# Mutating a minibinder against a HIT domain protein

The target is a HIT domain-containing protein from Pseudomonadota, or possibly one domain of it.

Target sequence: MVQGDIAPIKVYEDDNVMVIMDIFPESKGHLLIIPKAHYDDLLTMPSALLTAVMALSQRLAVAAKAALAADGIKIVQYNGKAAGQTVFHYHMHVIPAYTGQPFARHATKPADEDELRALANRIADNLRD

Starting minibinder, 63 residues: LERFLSFLKSLGSDFEIAYSEKNNLYAAIEYKDGEVVNYYIYDPETDEIFKAESEFAVIARFN

Structure prediction before any mutation:
């Protein structure tokens, strides 16, 4: 039996929110913003928390563009199974876009962990500016 | 899968199991006395079982 503790790759954390790297990214630098308190989707979230998440997404988008030379940012959330939600703990995707590089549509393998840690550090360094 | 289910059974706890078709991964949430005590991830392609540090490690793989 193979067992090892798998930890999230953190970019940012405060009392209310965790920001981590997606392990099966749609693009280089794909981020997840996740409130620590459990809400299934945005429909029941306190407005102040949702506002803080959106503001943080702006900061992360700017940081990711600077750190990774992204040409654009796709921001996505799925609220409800009918909308495509598969994990019922609210999270917002912040996905860098690169001209000429389509987003990944199907997972094949997890991203390399060392590469993800390096990306996380680069984004975080730009976030503290 | 049989190895993962046998492992979970050996723990003697209650579990909630989910499958991600997108990423071909299983996750299990272990409950004791109604409280979450552990998270596990199973990769059927490699037959490997991992203990996740937190729910965040699961979300990173299942969204």
């Amino acid at each position: 039996m193979v067992q090892g503790d798998i930890a999230p790759i953190k970019v940012y954390e405060d009392d209310n929110v965790m920001v981590i790297m997606d392990i099966f990214p749609e693009s280089k630098g794909h981020l997840l913003i996740i409130p620590k308190a459990h809400y299934d989707d945005l429909l029941t979230m306190p407005s102040a928390l949702l506002t803080a998440v959106m503001a943080l997404s702006q900061r992360l988008a700017v940081a990711a563009k600077a750190a990774l030379a992204a040409d654009g940012i796709k921001i996505v959330q799925y609220n409800g199974k009918a909308a495509g939600q598969t994990v019922f703990h609210y999270h917002m995707h912040v996905i860098p876009a690169y001209t000429g590089q389509p987003f990944a549509r199907h997972a094949t393998k997890p991203a390399d962990e060392d590469e993800l840690r390096a990306l996380a550090n680069r984004i975080a360094d730009n976030l503290r500016d | 899968l049989e190895r993962f289910l046998s492992f979970l059974k050996s723990l003697g706890s209650d579990f909630e199991i989910a499958y991600s078709e997108k990423n071909n991964l299983y996750a299990a949430i272990e409950y004791k006395d109604g409280e979450v005590v552990n998270y596990y991830i199973y990769d059927p392609e490699t037959d490997e079982i991992f203990k996740a540090e937190s729910e965040f490690a699961v979300i990173a793989r299942f969204n």

The site combines the target's N-terminal stretch with several strands and their neighbouring loops. The binder's fourth strand pairs with the backbone of target G4 and I6, while its second helix lies against target I23, F24, I34, H89 and H91. None of these binders was made or tested; all structures and binding effects are predictions. Residues belong to the binder unless marked as the target's.

1. In the E55H/I59S/N63S mutant, predicted recognition of the target is far poorer than in the starting design. E55 and N63 originally hydrogen-bond to target H89 and D22 respectively, and I59 covers target I34, H89 and H91. The mutant cannot be placed reliably, so the loss of these contacts is only a plausible cause.

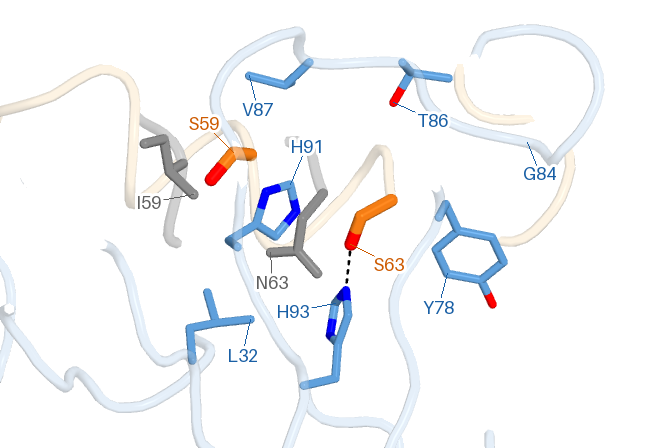
N63S and I59S near target L32, V87, H91 and H93, with old side chains gray, new ones orange and target residues blue. In every panel, a dashed line is a polar contact in that particular model; the discussion ignores those that don't recur across predictions.

2. The short version for N23V/A52E/A60K: much worse predicted binding. Beforehand, N23 rests on target F24, A52 grazes target I6, and A60 shares a backbone hydrogen bond with target I23. Long, charged replacements for the alanines may not fit, but no trustworthy pose emerges to check this.

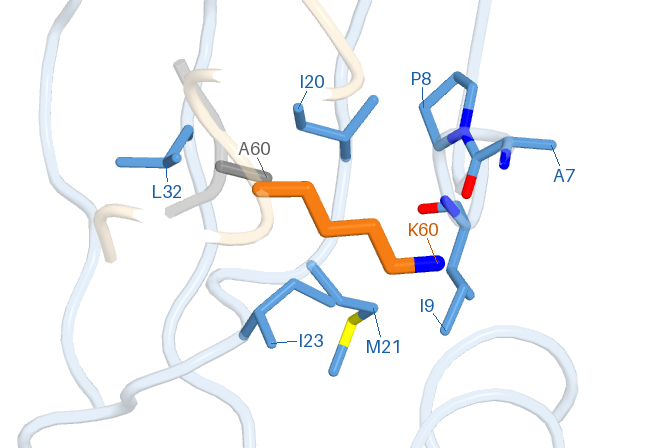
A60K, with the mutant laid onto the earlier design's pose, near target I20, M21 and I23.

3. Following R3Y/K22G/R61K, the binder is expected to hold the target far less tightly. R3 and K22 hardly reach the target, whereas R61 lies across target I6, I23 and F24. That makes R61K the natural suspect, although the mutant's placement is too uncertain to tell.

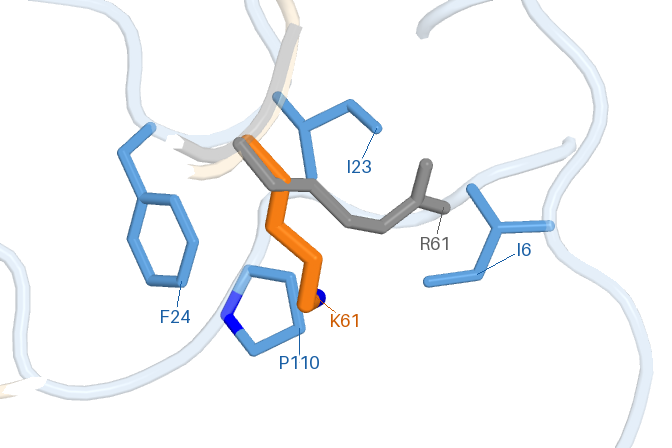
R61K beside target I6, I23 and F24.

4. In the F56Y mutant, computed recognition roughly equals that of the starting design, which stays in place. Both rings sit against target P8, M18 and I34, so this hydrophobic patch appears to tolerate a hydroxyl. Contact with target K36 goes, while I49 gains a backbone hydrogen bond to target Q3.

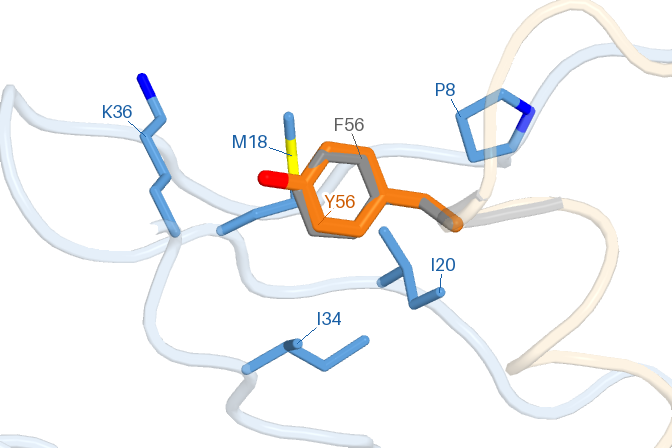
F56Y among target P8, M18, I34 and K36.

5. The short version for F50W/K51R/N63S: better predicted binding, making this the best design so far. The larger W50 ring reaches target Q3 and G4 as well as I6. R51 keeps the backbone pairing and adds a salt bridge to target D5. S63 retains target L32 but gives up target D22, H91 and H93. The strand's gains may outweigh that loss, though no mutation is tested alone.

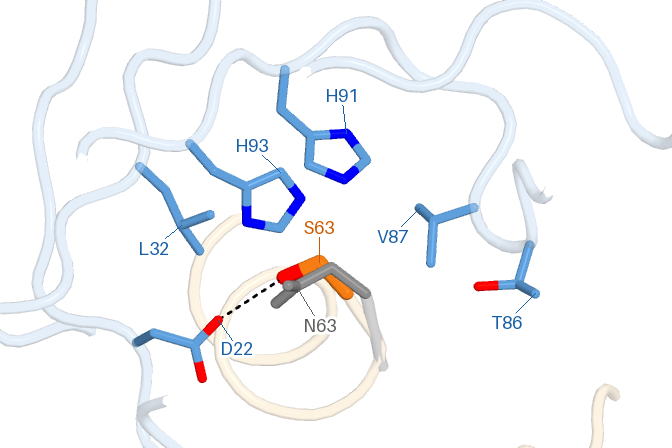
N63S near target D22, L32, H91 and H93.

6. Following A57V, the binder is predicted to bind much less tightly. Valine adds target P8 to alanine's contacts with target I6 and A7, but I41 and A52 both lose target I6. The branched side chain probably wedges apart a closely fitted region.

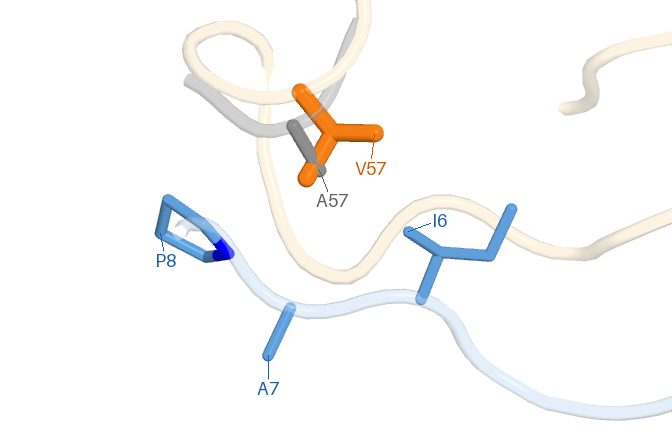
A57V against target I6, A7 and P8.

7. In the A18I/Y40F/F56Y mutant, modelled recognition improves on the best design so far, and all three mutations carry forward. I18 newly brushes target T86, position 40 still only skims target V2, and Y56 again keeps target P8, M18 and I34 without K36. F56Y alone changes little in mutant 4, hinting that the other mutations matter, but their faint contacts do not explain the gain.

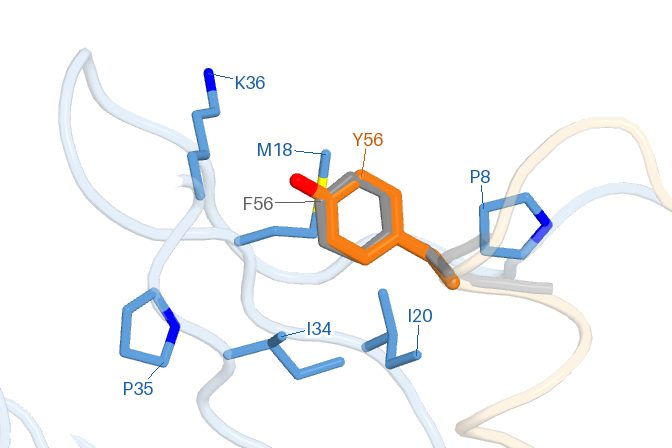
F56Y beside target P8, M18, I34 and K36.

8. The short version for R61G: weaker binding is expected. Arginine's long hydrocarbon stem suits the nonpolar surface of target I6, I23 and F24, while glycine scarcely reaches the latter two and may also loosen the helix. R3 loses a hydrogen bond to the backbone of target M1 as well.

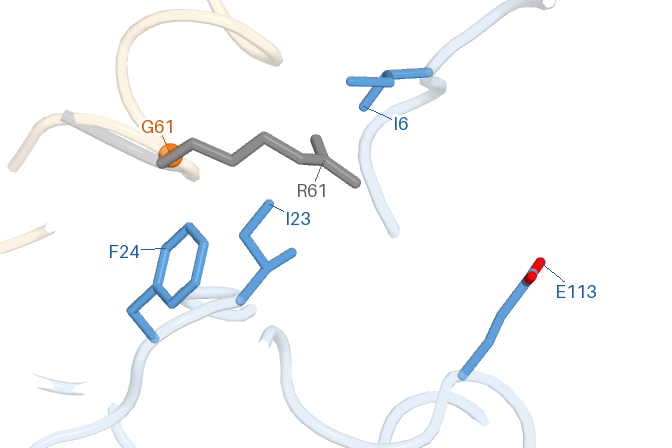
R61G near target I6, I23 and F24.

9. Following W50F/R61F/S63N, the modelled binder holds the target far less tightly. F50 and F61 meet the same target residues as their predecessors. S63 by now hydrogen-bonds to target D22, and N63 keeps that bond while adding one to target H93. The contacts leave this drop unexplained.

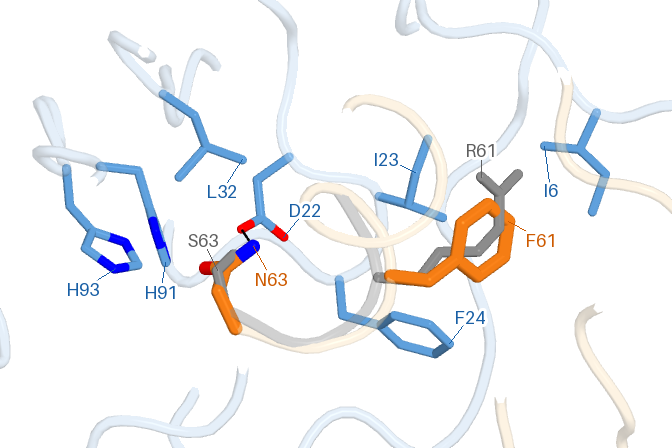
S63N and R61F near target D22, I23, F24 and H93.

10. In the E45K mutant, predicted recognition about matches the best design so far, and the mutation is not kept. E45 has no stable target contact and K45 just grazes target T108, so this loop is probably too peripheral for a charge reversal to matter.

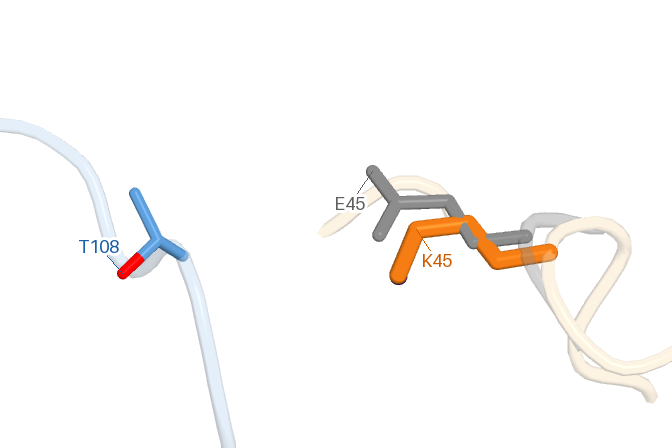
E45K near target T108.

11. The short version for S20T/E53W/I59L: far worse computed binding. T20 brushes target T86, W53 keeps its backbone bond to target I6 while reaching target D5, and L59 adds target V87. Meanwhile, A57 loses target I6. Tryptophan's bulk or leucine's different branching may spoil the fit despite the added contacts.

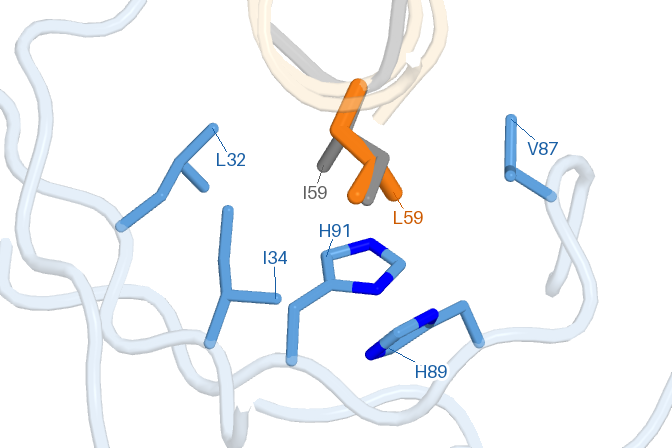
I59L among target I34, V87, H89 and H91.

12. Following F62L, the binder is predicted to bind more tightly, and it becomes the best design so far. F62 presses on target V87, whereas L62 only skims target T86 and V87. Although A57 loses target I6, A52 gains it, I18 settles onto target T86, and S63 hydrogen-bonds to target H91. The smaller side chain may let its neighbours seat better.

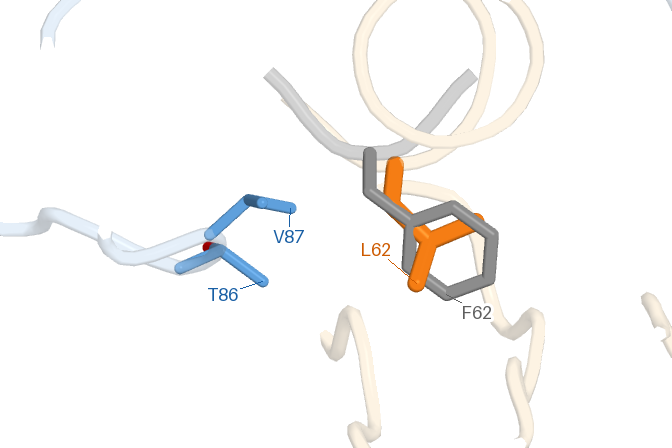
F62L beside target T86 and V87.

13. In the W50K/A57V/S63N mutant, expected recognition is poorer than in the best design so far. K50 lacks tryptophan's contact with target G4, and N63 hydrogen-bonds to target D22 instead of H91. V57 spreads onto target I6 and P8 while I41 and A52 lose target I6, echoing mutant 6. R61 also leaves target F24.

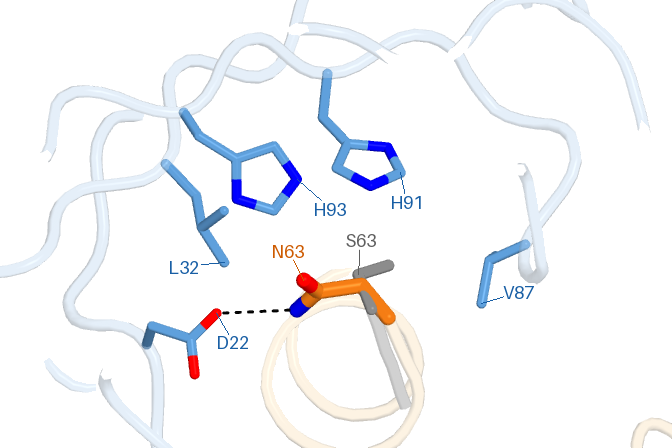
S63N near target D22, L32, H91 and H93.

14. The short version for N23R/F40Y/R61F: much weaker binding is predicted. R23 gains a salt bridge to target D22 and a hydrogen bond to the backbone of target F24, and position 40 remains marginal. However, F61 loses target F24, and I41 and A52 lose target I6. The new polar contacts apparently cannot repay the lost packing.

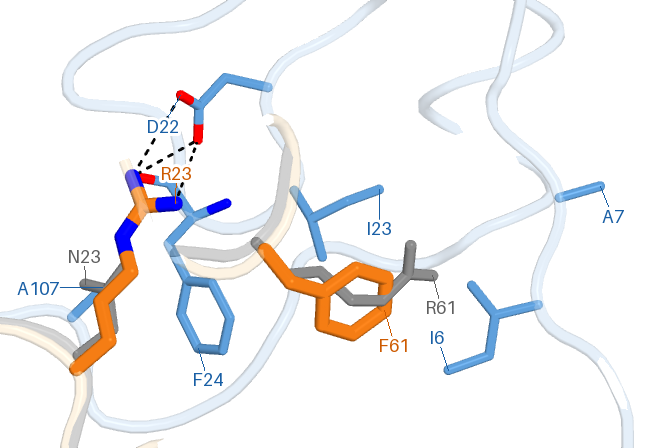
R61F and N23R near target I6, D22, I23 and F24.

15. Following S20E/W50F/V58Y, the binder is expected to bind far less tightly. Positions 20 and 50 keep their partners. Y58 leans on target V87, which valine only grazes, while I59 loses that residue and I18 loses target T86. Tyrosine may crowd this target loop, and E53 now sits near the like charge of target D5.

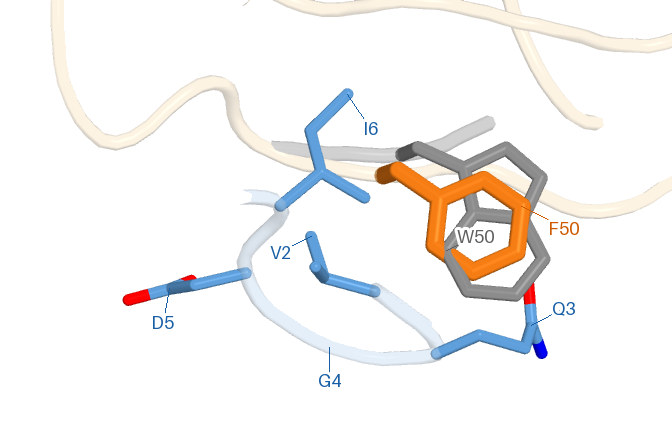
W50F along target Q3, G4 and I6.

16. In the A57V mutant, now built on the design carrying L62, modelled recognition is poorer than in the best design so far. Alanine touches only target A7, and valine adds target I6 and P8. Again I41 and A52 lose target I6, and Y56 loses target P8, supporting the idea that valine displaces its neighbours.

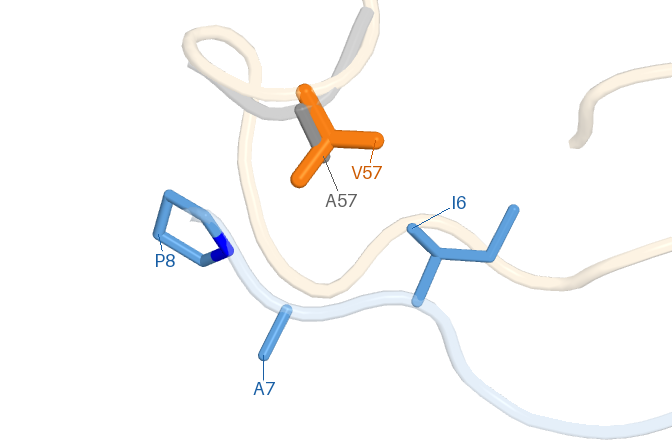
A57V beside target I6, A7 and P8.

17. The short version for L1M: likely no change in predicted binding, and the mutation is not kept. Neither side chain makes lasting contact with the target from the binder's N terminus.

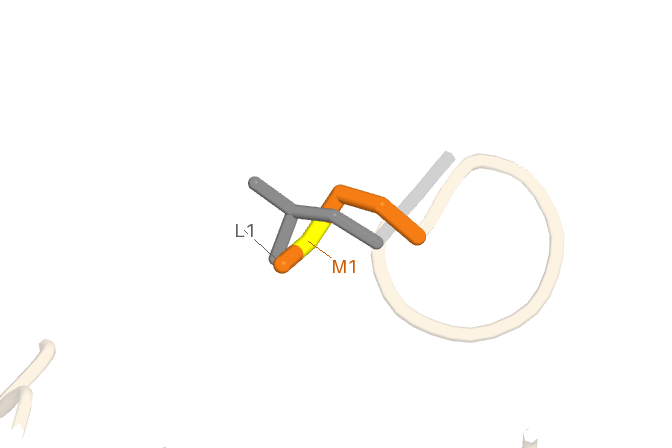
L1M, with no target residue close enough to draw.

The best design overall is mutant 12, which carries A18I/Y40F/F50W/K51R/F56Y/F62L/N63S. Its interface is modelled with confidence, and it is predicted to bind far better than the starting design.

Final sequence: LERFLSFLKSLGSDFEIIYSEKNNLYAAIEYKDGEVVNYFIYDPETDEIWRAESEYAVIARLS

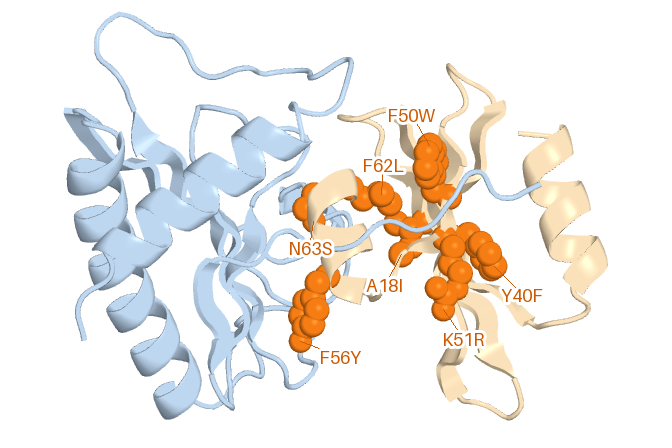
The whole final complex, with the target pale blue, the binder pale orange and side chains that differ from the start as orange spheres.

The predictions favor a binder that pairs its backbone with target Q3, G4 and I6 through positions 49, 51 and 53. Along that strand they favor a broad ring at 50 and an arginine at 51 facing target D5. These arrive together with a small polar serine at 63, so their separate worth is unknown.

On the second helix, the favored arrangement has E55 hydrogen-bonding to target H89, either phenylalanine or tyrosine at 56, and isoleucine at 59 against target I34, V87, H89 and H91. It keeps alanine at 57, the A60 backbone bond to target I23, and arginine at 61 across target I6, I23 and F24. Leucine is preferred to phenylalanine at 62.

The clearest things to avoid are valine at 57 and glycine at 61. Combined mutants also caution, less directly, against other replacements at 59 or 61, bulk at 53 or 58, and long charged side chains at 52 or 60. In these predictions, a new contact seldom helps when it costs neighbouring residues their packing, especially around target I6.